Substitutions in a minibinder against a DMP19 family protein

We began with an 87-residue helical minibinder sitting against its target, a DNA mimic protein DMP19 C-terminal domain-containing protein from Bacillaceae. Every structure and binding outcome here was predicted by computer, and none was measured in an experiment.

Target sequence: MTKLEKMSKDDIWNAVIQIISSNDYPTESKMLNELFIVFQYYSELESGGHESFFNWMQGDIEEVGVSDYLNDLIYVLVKIGANECAVIMKKYGYEMWQFFKALEAGEMVEDSFYQVIEIADREYYSQDGKLEQLLEEYFVKVYPQLINE

Starting binder: MRKKKINFSKILSFVLAGKSPSSQKTILEYFIKEKEIDEEDLEELIEEVKEKIESSTGDEERREKAEDILDILKERLEEARERRRRR

Structure prediction before any mutation:
Amino acid sequence: MTKLEKMSKDDIWNAVIQIISSNDYPTESKMLNELFIVFQYYSELESGGHESFFNWMQGDIEEVGVSDYLNDLIYVLVKIGANECAVIMKKYGYEMWQFFKALEAGEMVEDSFYQVIEIADREYYSQDGKLEQLLEEYFVKVYPQLINE
Amino acid sequence: MRKKKINFSKILSFVLAGKSPSSQKTILEYFIKEKEIDEEDLEELIEEVKEKIESSTGDEERREKAEDILDILKERLEEARERRRRR
């Protein structure tokens, strides 16, 4: 049995995280960039919802540009089968970002921002862990390619 | 010239995703070595973990993971300070 054939899903998960974290997004690799942003979306949604996502990812979003960043995130969510998450970002992503930036600029939009955040978070939470499962399956699928690049 | 500042929030995101306490420790120790995290960086990372703990009101499991990571970081900081004092 090869080392790869002996790895559990959790082993592969941990290995992929180490690989993508050893790179500084954005990179030259489209695959690494997609893995990075979809993982960060998952991780922040699991800890603090869409507010946490924008708070911690805003530097990357500003560096890449919100249009390109959100389109890339939506694309990879669809690619891995996370269509409900892709719908959330299609429906609310730009609106949440615009309110987030307006709030940081001192505009009085707290109620509007947290209203859209609550809706988006509720739609994510209603999926009851589907994104994690899809991400685990995707990591298993791409890991052989990732270690050969 | 100046290197780009280490993004500790992203590092913490990767560490907290570990599938066991031992995997989280392994991922964290990998980052400390690979990113050449020094005593000052450990102090900054500790502050980032404290922010995650303070913001984690509805996810007890993630909060507990963050508290475990904080304990590891404090131990590593004390080890770094002890090495400096012995020189």

The binder met the target with its first two helices and the loop between them. On its first helix, Ser9 rested against target Trp56, Phe14 lay among Ile20, Ser21 and Phe39, and Ala17 touched Phe39 while hydrogen bonding through the backbone to Trp13. In the loop, Lys19 lay along target Asp10 and Trp13, made a backbone hydrogen bond to Asn14 and paired with Glu136. On the second helix, Ile27, Tyr30 and Phe31 met target Gln18, Ser22 and Ser21, respectively, and Lys35 formed a salt bridge with Asp24.

Each design was built on the best one so far, which we will call the template, and compared with it. Substitutions always refer to the binder.

1. The first design carried A17M, at the alanine that sat against target Trp13 and Phe39. Once A17M was introduced, the binder was predicted to bind more weakly. It could no longer be placed on the target with confidence. With the backbone so close to the target, there was probably too little room for methionine.

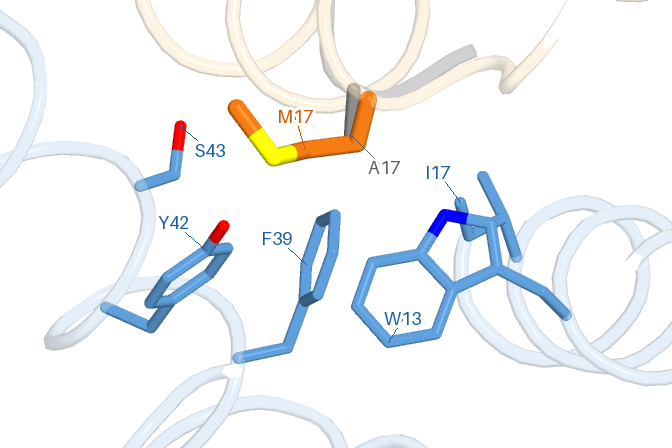
A17M near target Trp13, Phe39 and Ser43, with the old side chain in gray, the new one in orange and target residues in blue. The close-ups each come from a single predicted structure, whose polar contacts are dashed; the text goes by what most predictions agree on, which may be fewer bonds.

2. Next came S9D, replacing the serine that leaned on target Trp56. With S9D, the binder was expected to grip the target less well, and its position became uncertain. Target Glu44 lay nearby, so the likely trouble was one carboxylate repelling another.

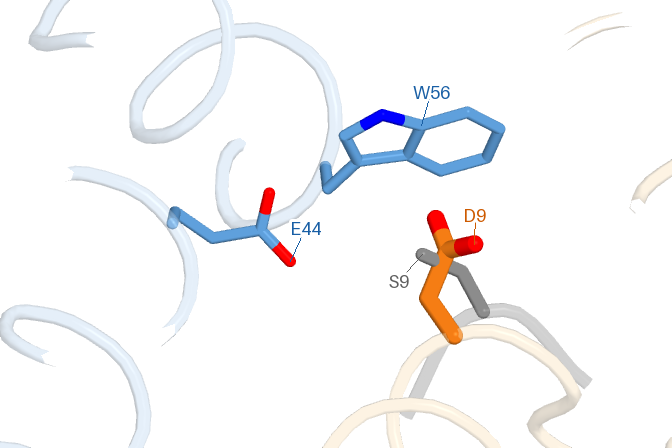
S9D, laid onto the earlier design's pose, beside target Glu44 and Trp56.

3. This design paired K52R, on the third helix, with D59N, in the following loop. Neither original residue had a steady contact with the target. So, the variant versus the template: they were predicted to bind about equally. The binder shifted, Arg52 formed a salt bridge with target Glu44, and Asn59 hydrogen bonded to Glu46. Binder Ser13 and Arg62 also gained hydrogen bonds to target Ser43. These polar contacts may only have repaid the cost of displacing water, and the starting design remained the template.

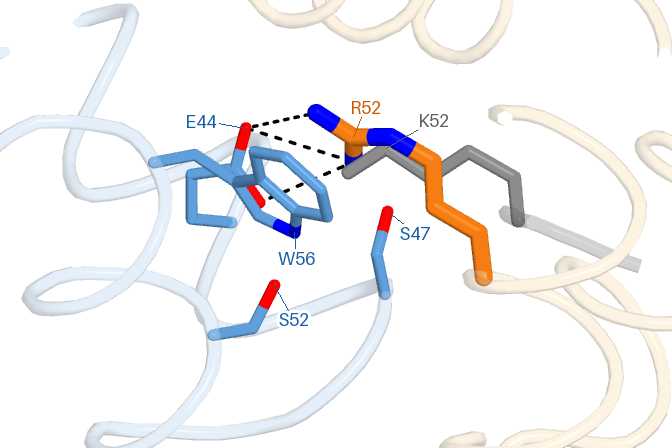
K52R near target Glu44, Ser47 and Trp56.

4. Here F14L came with G18S. Phe14 had been nestled against target Ile20, Ser21 and Phe39, while Gly18, in the loop, only grazed Asn14. Set against the target, the variant showed a predicted loss in affinity. No reliable binding arrangement emerged. Leucine may have underfilled the space left by the ring, or serine may have strained the loop, but the two effects could not be separated.

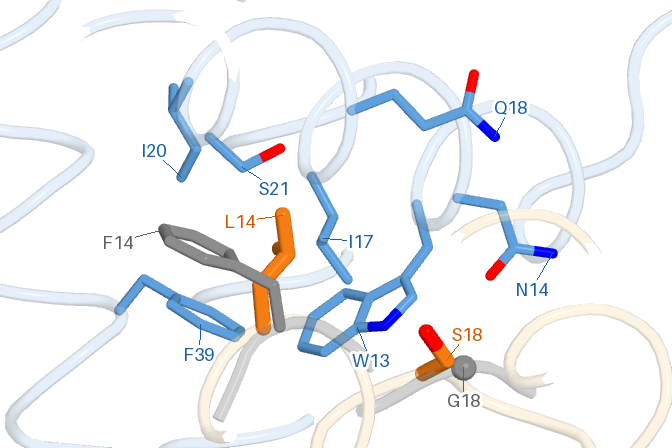
F14L and G18S, laid onto the earlier design's pose, near target Asn14, Ile20, Ser21 and Phe39.

5. F14Q changed that same phenylalanine on its own, facing target Ile20, Ser21 and Phe39. As long as F14Q was included, the binder was expected to underperform the template. Its placement was again unresolved. A polar amide was presumably a poor replacement for an aromatic ring on this largely hydrophobic patch.

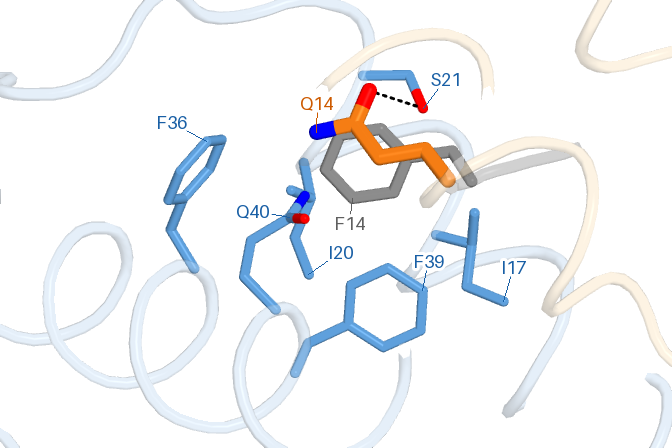
F14Q among target Ile17, Ile20, Ser21, Phe36 and Phe39.

6. The next design combined F14W and A17S, at two positions that both touched target Phe39. Once these were introduced, the modelled binding became weaker. The binder found no dependable seat. Tryptophan might have been too bulky, or the serine hydroxyl unwelcome, and this design alone could not tell us which.

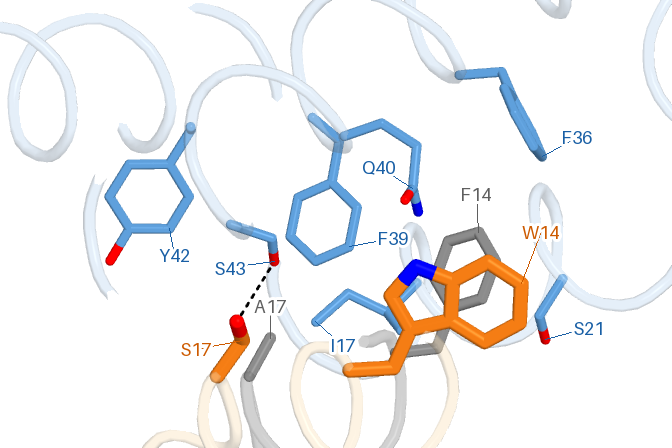
F14W and A17S near target Ile17, Phe36, Phe39 and Ser43.

7. On the second helix, I27L replaced the isoleucine lying against target Gln18. With I27L, the predicted grip was about the same. Leucine kept that contact and also reached target Asn14. Two hydrophobic side chains of equal size apparently did much the same job, and the template kept isoleucine.

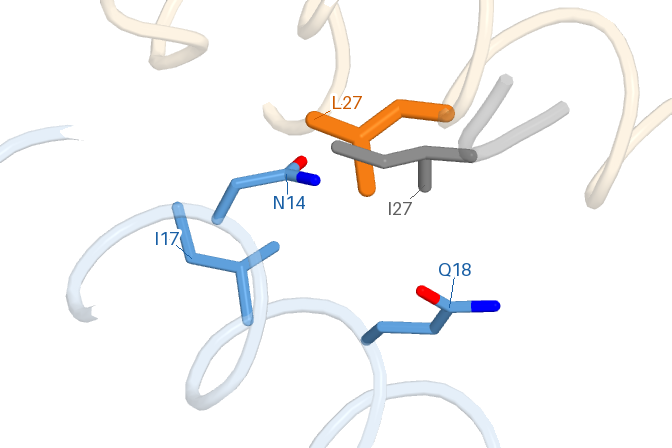
I27L beside target Asn14, Ile17 and Gln18.

8. K10D reversed a charge on the first helix, where Lys10 brushed target Phe36, Gln40, Met57 and Asp60. So, K10D versus the template: the variant was predicted to bind more weakly. It had no well-defined position on the target. Aspartate probably repelled Asp60, and it lacked the long hydrocarbon stem that lysine could offer Phe36 and Met57.

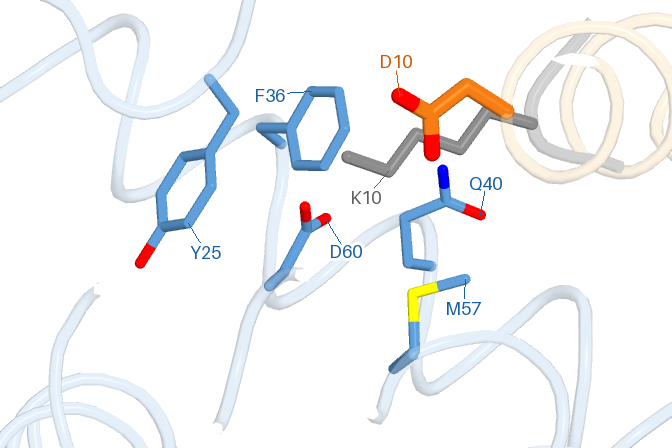
K10D near target Phe36, Gln40, Met57 and Asp60.

9. S9H returned us to the serine beside target Trp56. For this variant, the calculation gave a gain in affinity. The binder shifted, and His9 lay against Trp56 while hydrogen bonding to target Glu44. Histidine seemed to suit both neighbors, offering a ring to the tryptophan and a donor to the carboxylate that aspartate had probably repelled. This design became the template.

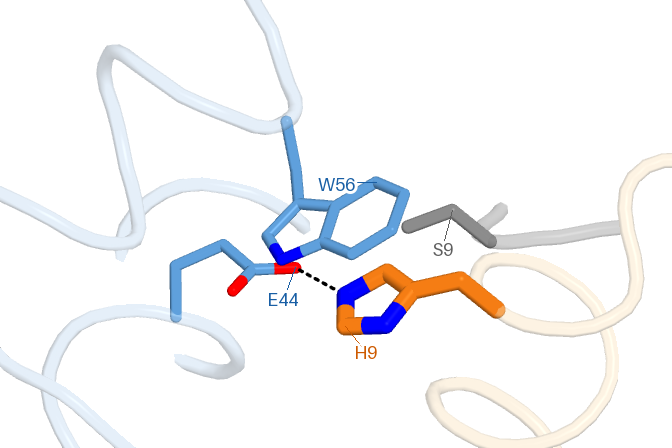
S9H beside target Glu44 and Trp56.

10. R62A shortened an arginine on the fourth helix, which in this template hydrogen bonded to the backbone of target Glu46. As long as R62A was included, the binder was predicted to outbind the template. Ala62 had no lasting contact with the target, so the contacts did not explain the gain. Perhaps alanine favored the helix, or holding a flexible arginine in place had cost more than it returned. R62A was carried forward.

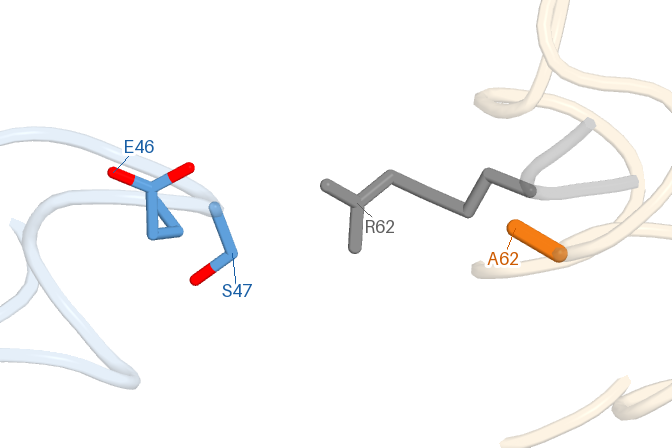
R62A near target Glu46 and Ser47.

11. N7E altered a first-helix asparagine that only skimmed target Trp56. Once N7E was introduced, the binder was computed to bind more tightly. Glu7 itself made no steady contact, but binder Lys5 and Ile6 settled against Trp56, and Ile27 regained Gln18. Meanwhile, Lys10 lost touch with target Phe36, and Ala17 with target Ile17. The benefit was probably indirect, as glutamate favors a helix more than asparagine does. N7E joined the template.

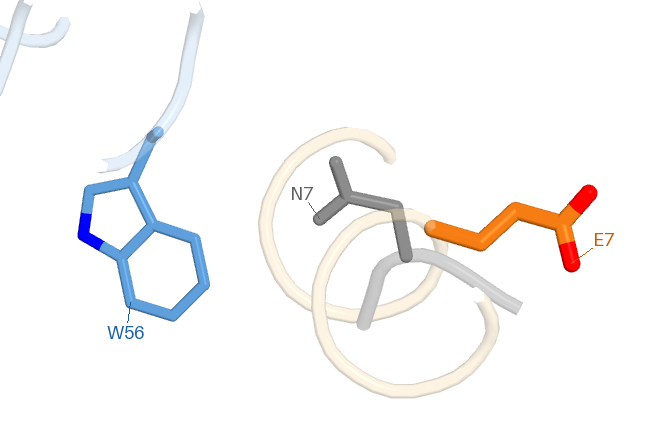
N7E near target Trp56.

12. This design combined F14M and I27K. Phe14 now touched target Ile17, Ile20, Ser21, Phe36 and Phe39, while Ile27 rested on Gln18. With these substitutions, the binder was predicted to grip the target far worse. It shifted, Met14 failed to reach Phe36, and Lys27 left Gln18 to hydrogen bond to the backbone of Ser21. Despite new contacts elsewhere, binder Lys19 lost its salt bridge to target Asp10, and Ser23 and Tyr30 came away from Asn14 and Ser22. Either substitution, or both, could have unseated the helices, and the template stood.

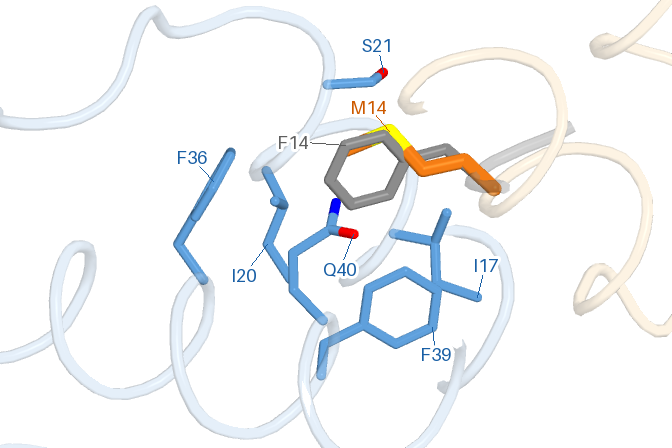
F14M among target Ile17, Ile20, Ser21, Phe36 and Phe39.

13. K35E reversed the charge of the second-helix lysine that paired with target Asp24. So, K35E versus the template: the prediction had them binding about the same. Glu35 now sat close to a like charge, with no evident penalty. This pair was probably at a water-exposed edge, where charges are screened. The template kept Lys35.

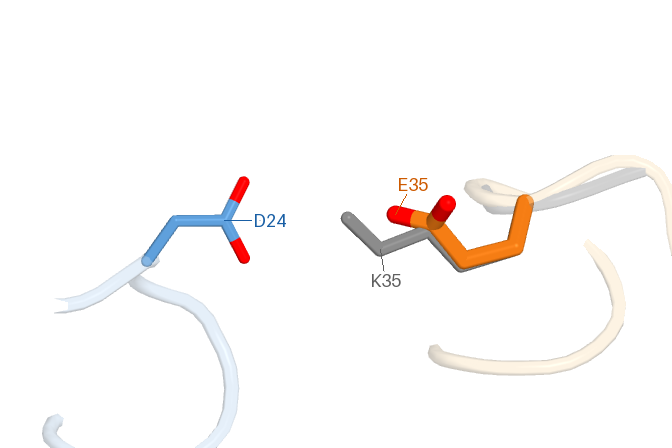
K35E beside target Asp24.

14. K19R came together with A62M. Lys19 had lain along target Trp13, made a backbone hydrogen bond to Asn14 and paired with Asp10 and Glu136, while Ala62 had no steady partner. Against the target, this variant showed a predicted gain in affinity. Arg19 kept the lysine's contacts and added a salt bridge to Glu132, while Met62 stayed clear of the target. Arginine's broad charged group plausibly suited this acidic cluster, although neither substitution was tested alone. Both entered the template.

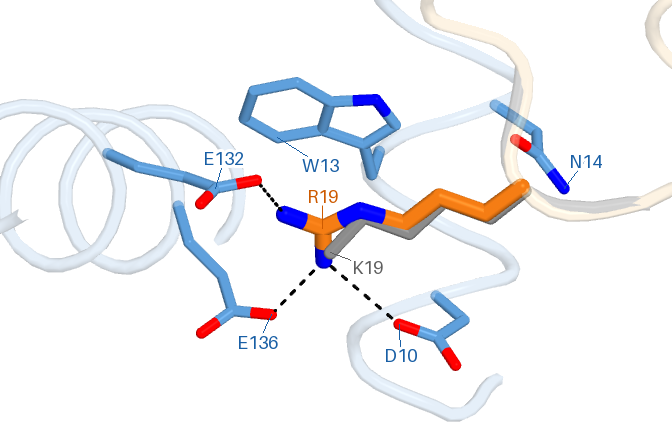
K19R among target Asp10, Trp13, Asn14, Glu132 and Glu136.

15. T57K changed a loop threonine that had no steady contact with the target. As long as T57K was included, the binder was expected to track the template closely. Lys57 found no partner either, so its charge was probably too distant to matter. It was not retained.

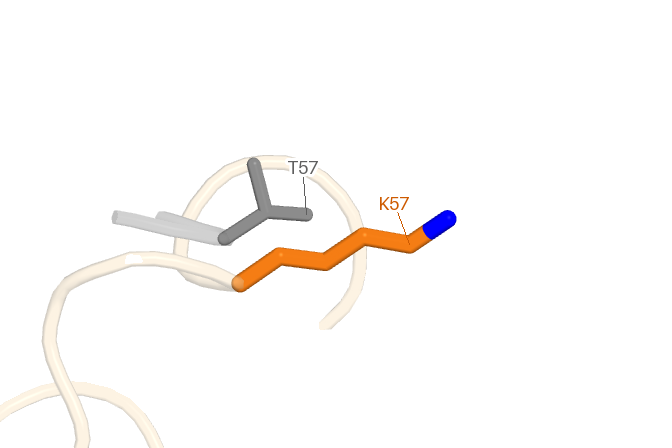
T57K, with no target residue close enough to be drawn.

16. G18A added a methyl group to the loop glycine that grazed target Asn14. Once G18A was introduced, modelled binding was neither tighter nor weaker. Ala18 only brushed Trp13 and Asn14, apparently fitting without burying much surface. Glycine stayed in the template.

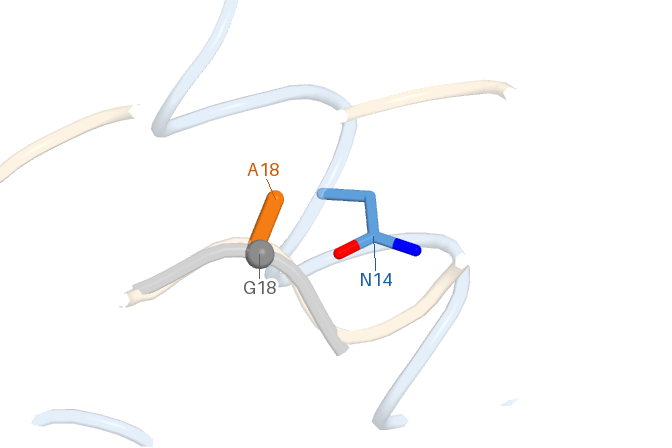
G18A beside target Asn14.

17. A17S now appeared alone, at the alanine against target Trp13 and Phe39. With A17S, the expected grip was about the same. Serine preserved both the backbone hydrogen bond and the contact with Phe39, suggesting that small size was what mattered here. That cast suspicion on F14W in the sixth design, although the template had since changed. Alanine was kept.

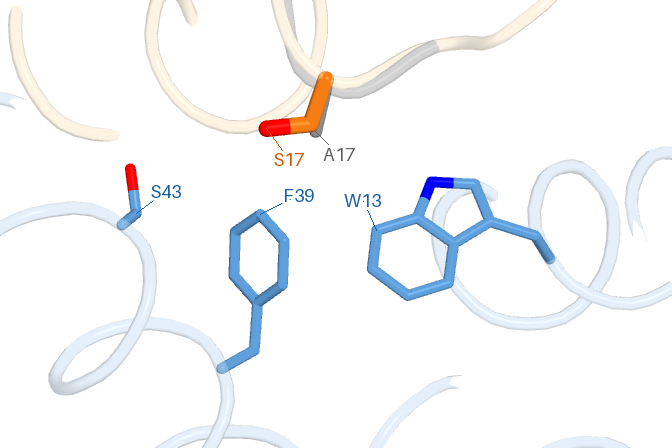
A17S near target Trp13, Phe39 and Ser43.

18. S55N replaced a third-helix serine with no lasting target contact. So, S55N versus the template: they were predicted to bind alike. Asn55 also stayed off the target, which probably explained the indifference, and the template was unchanged.

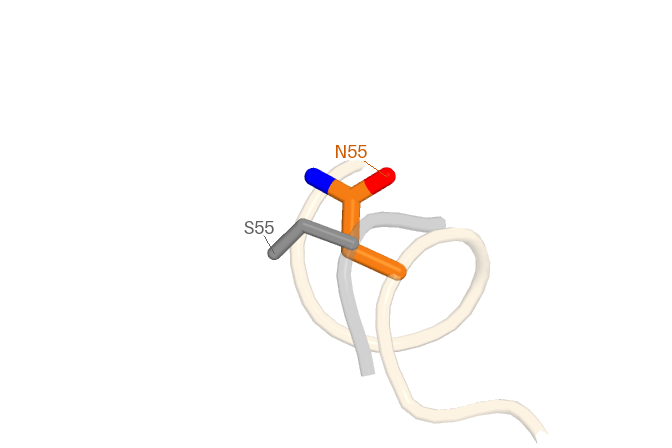
S55N, with no target residue near enough to be shown.

The best design overall was the fourteenth, carrying N7E, S9H, K19R and R62M, the last reached by way of alanine. It was predicted to bind far better than the starting design, with a confidently modelled interface.

Final binder: MRKKKIEFHKILSFVLAGRSPSSQKTILEYFIKEKEIDEEDLEELIEEVKEKIESSTGDEEMREKAEDILDILKERLEEARERRRRR

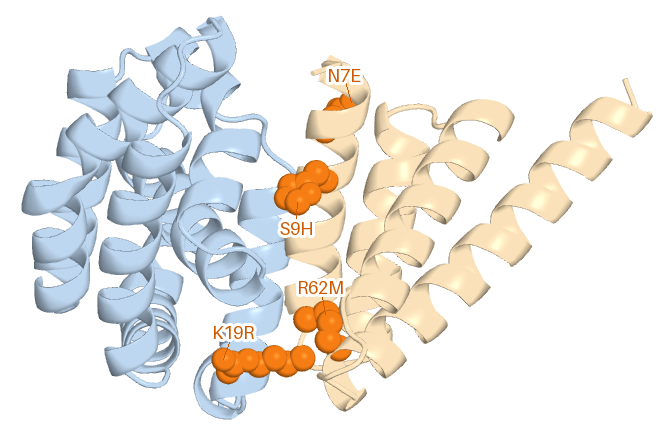
The whole final complex, with the target in pale blue, the binder in pale orange and side chains that differ from the start as orange spheres.

What, then, did this target want from a binder? The predictions favored a first helix with phenylalanine at position 14, covering target Ile17, Ile20, Phe36 and Phe39, and a small residue, alanine or serine, at 17. They favored histidine at 9, between target Glu44 and Trp56, with binder Lys5 and Ile6 also against that tryptophan. Positive side chains suited the acidic spots: binder Lys10 ended up paired with target Asp60, and Arg19 with Asp10, Glu132 and Glu136. On the second helix, isoleucine or leucine served at 27. Glutamate at 7 and removing arginine from 62 helped without giving those positions any target contact, while changes at 35, 55 and 57 made little difference.

The predictions argued against aspartate at binder positions 9 and 10, against methionine's bulk at 17, and against replacing Phe14. Every design lacking that phenylalanine fared worse, though only glutamine was tried on its own.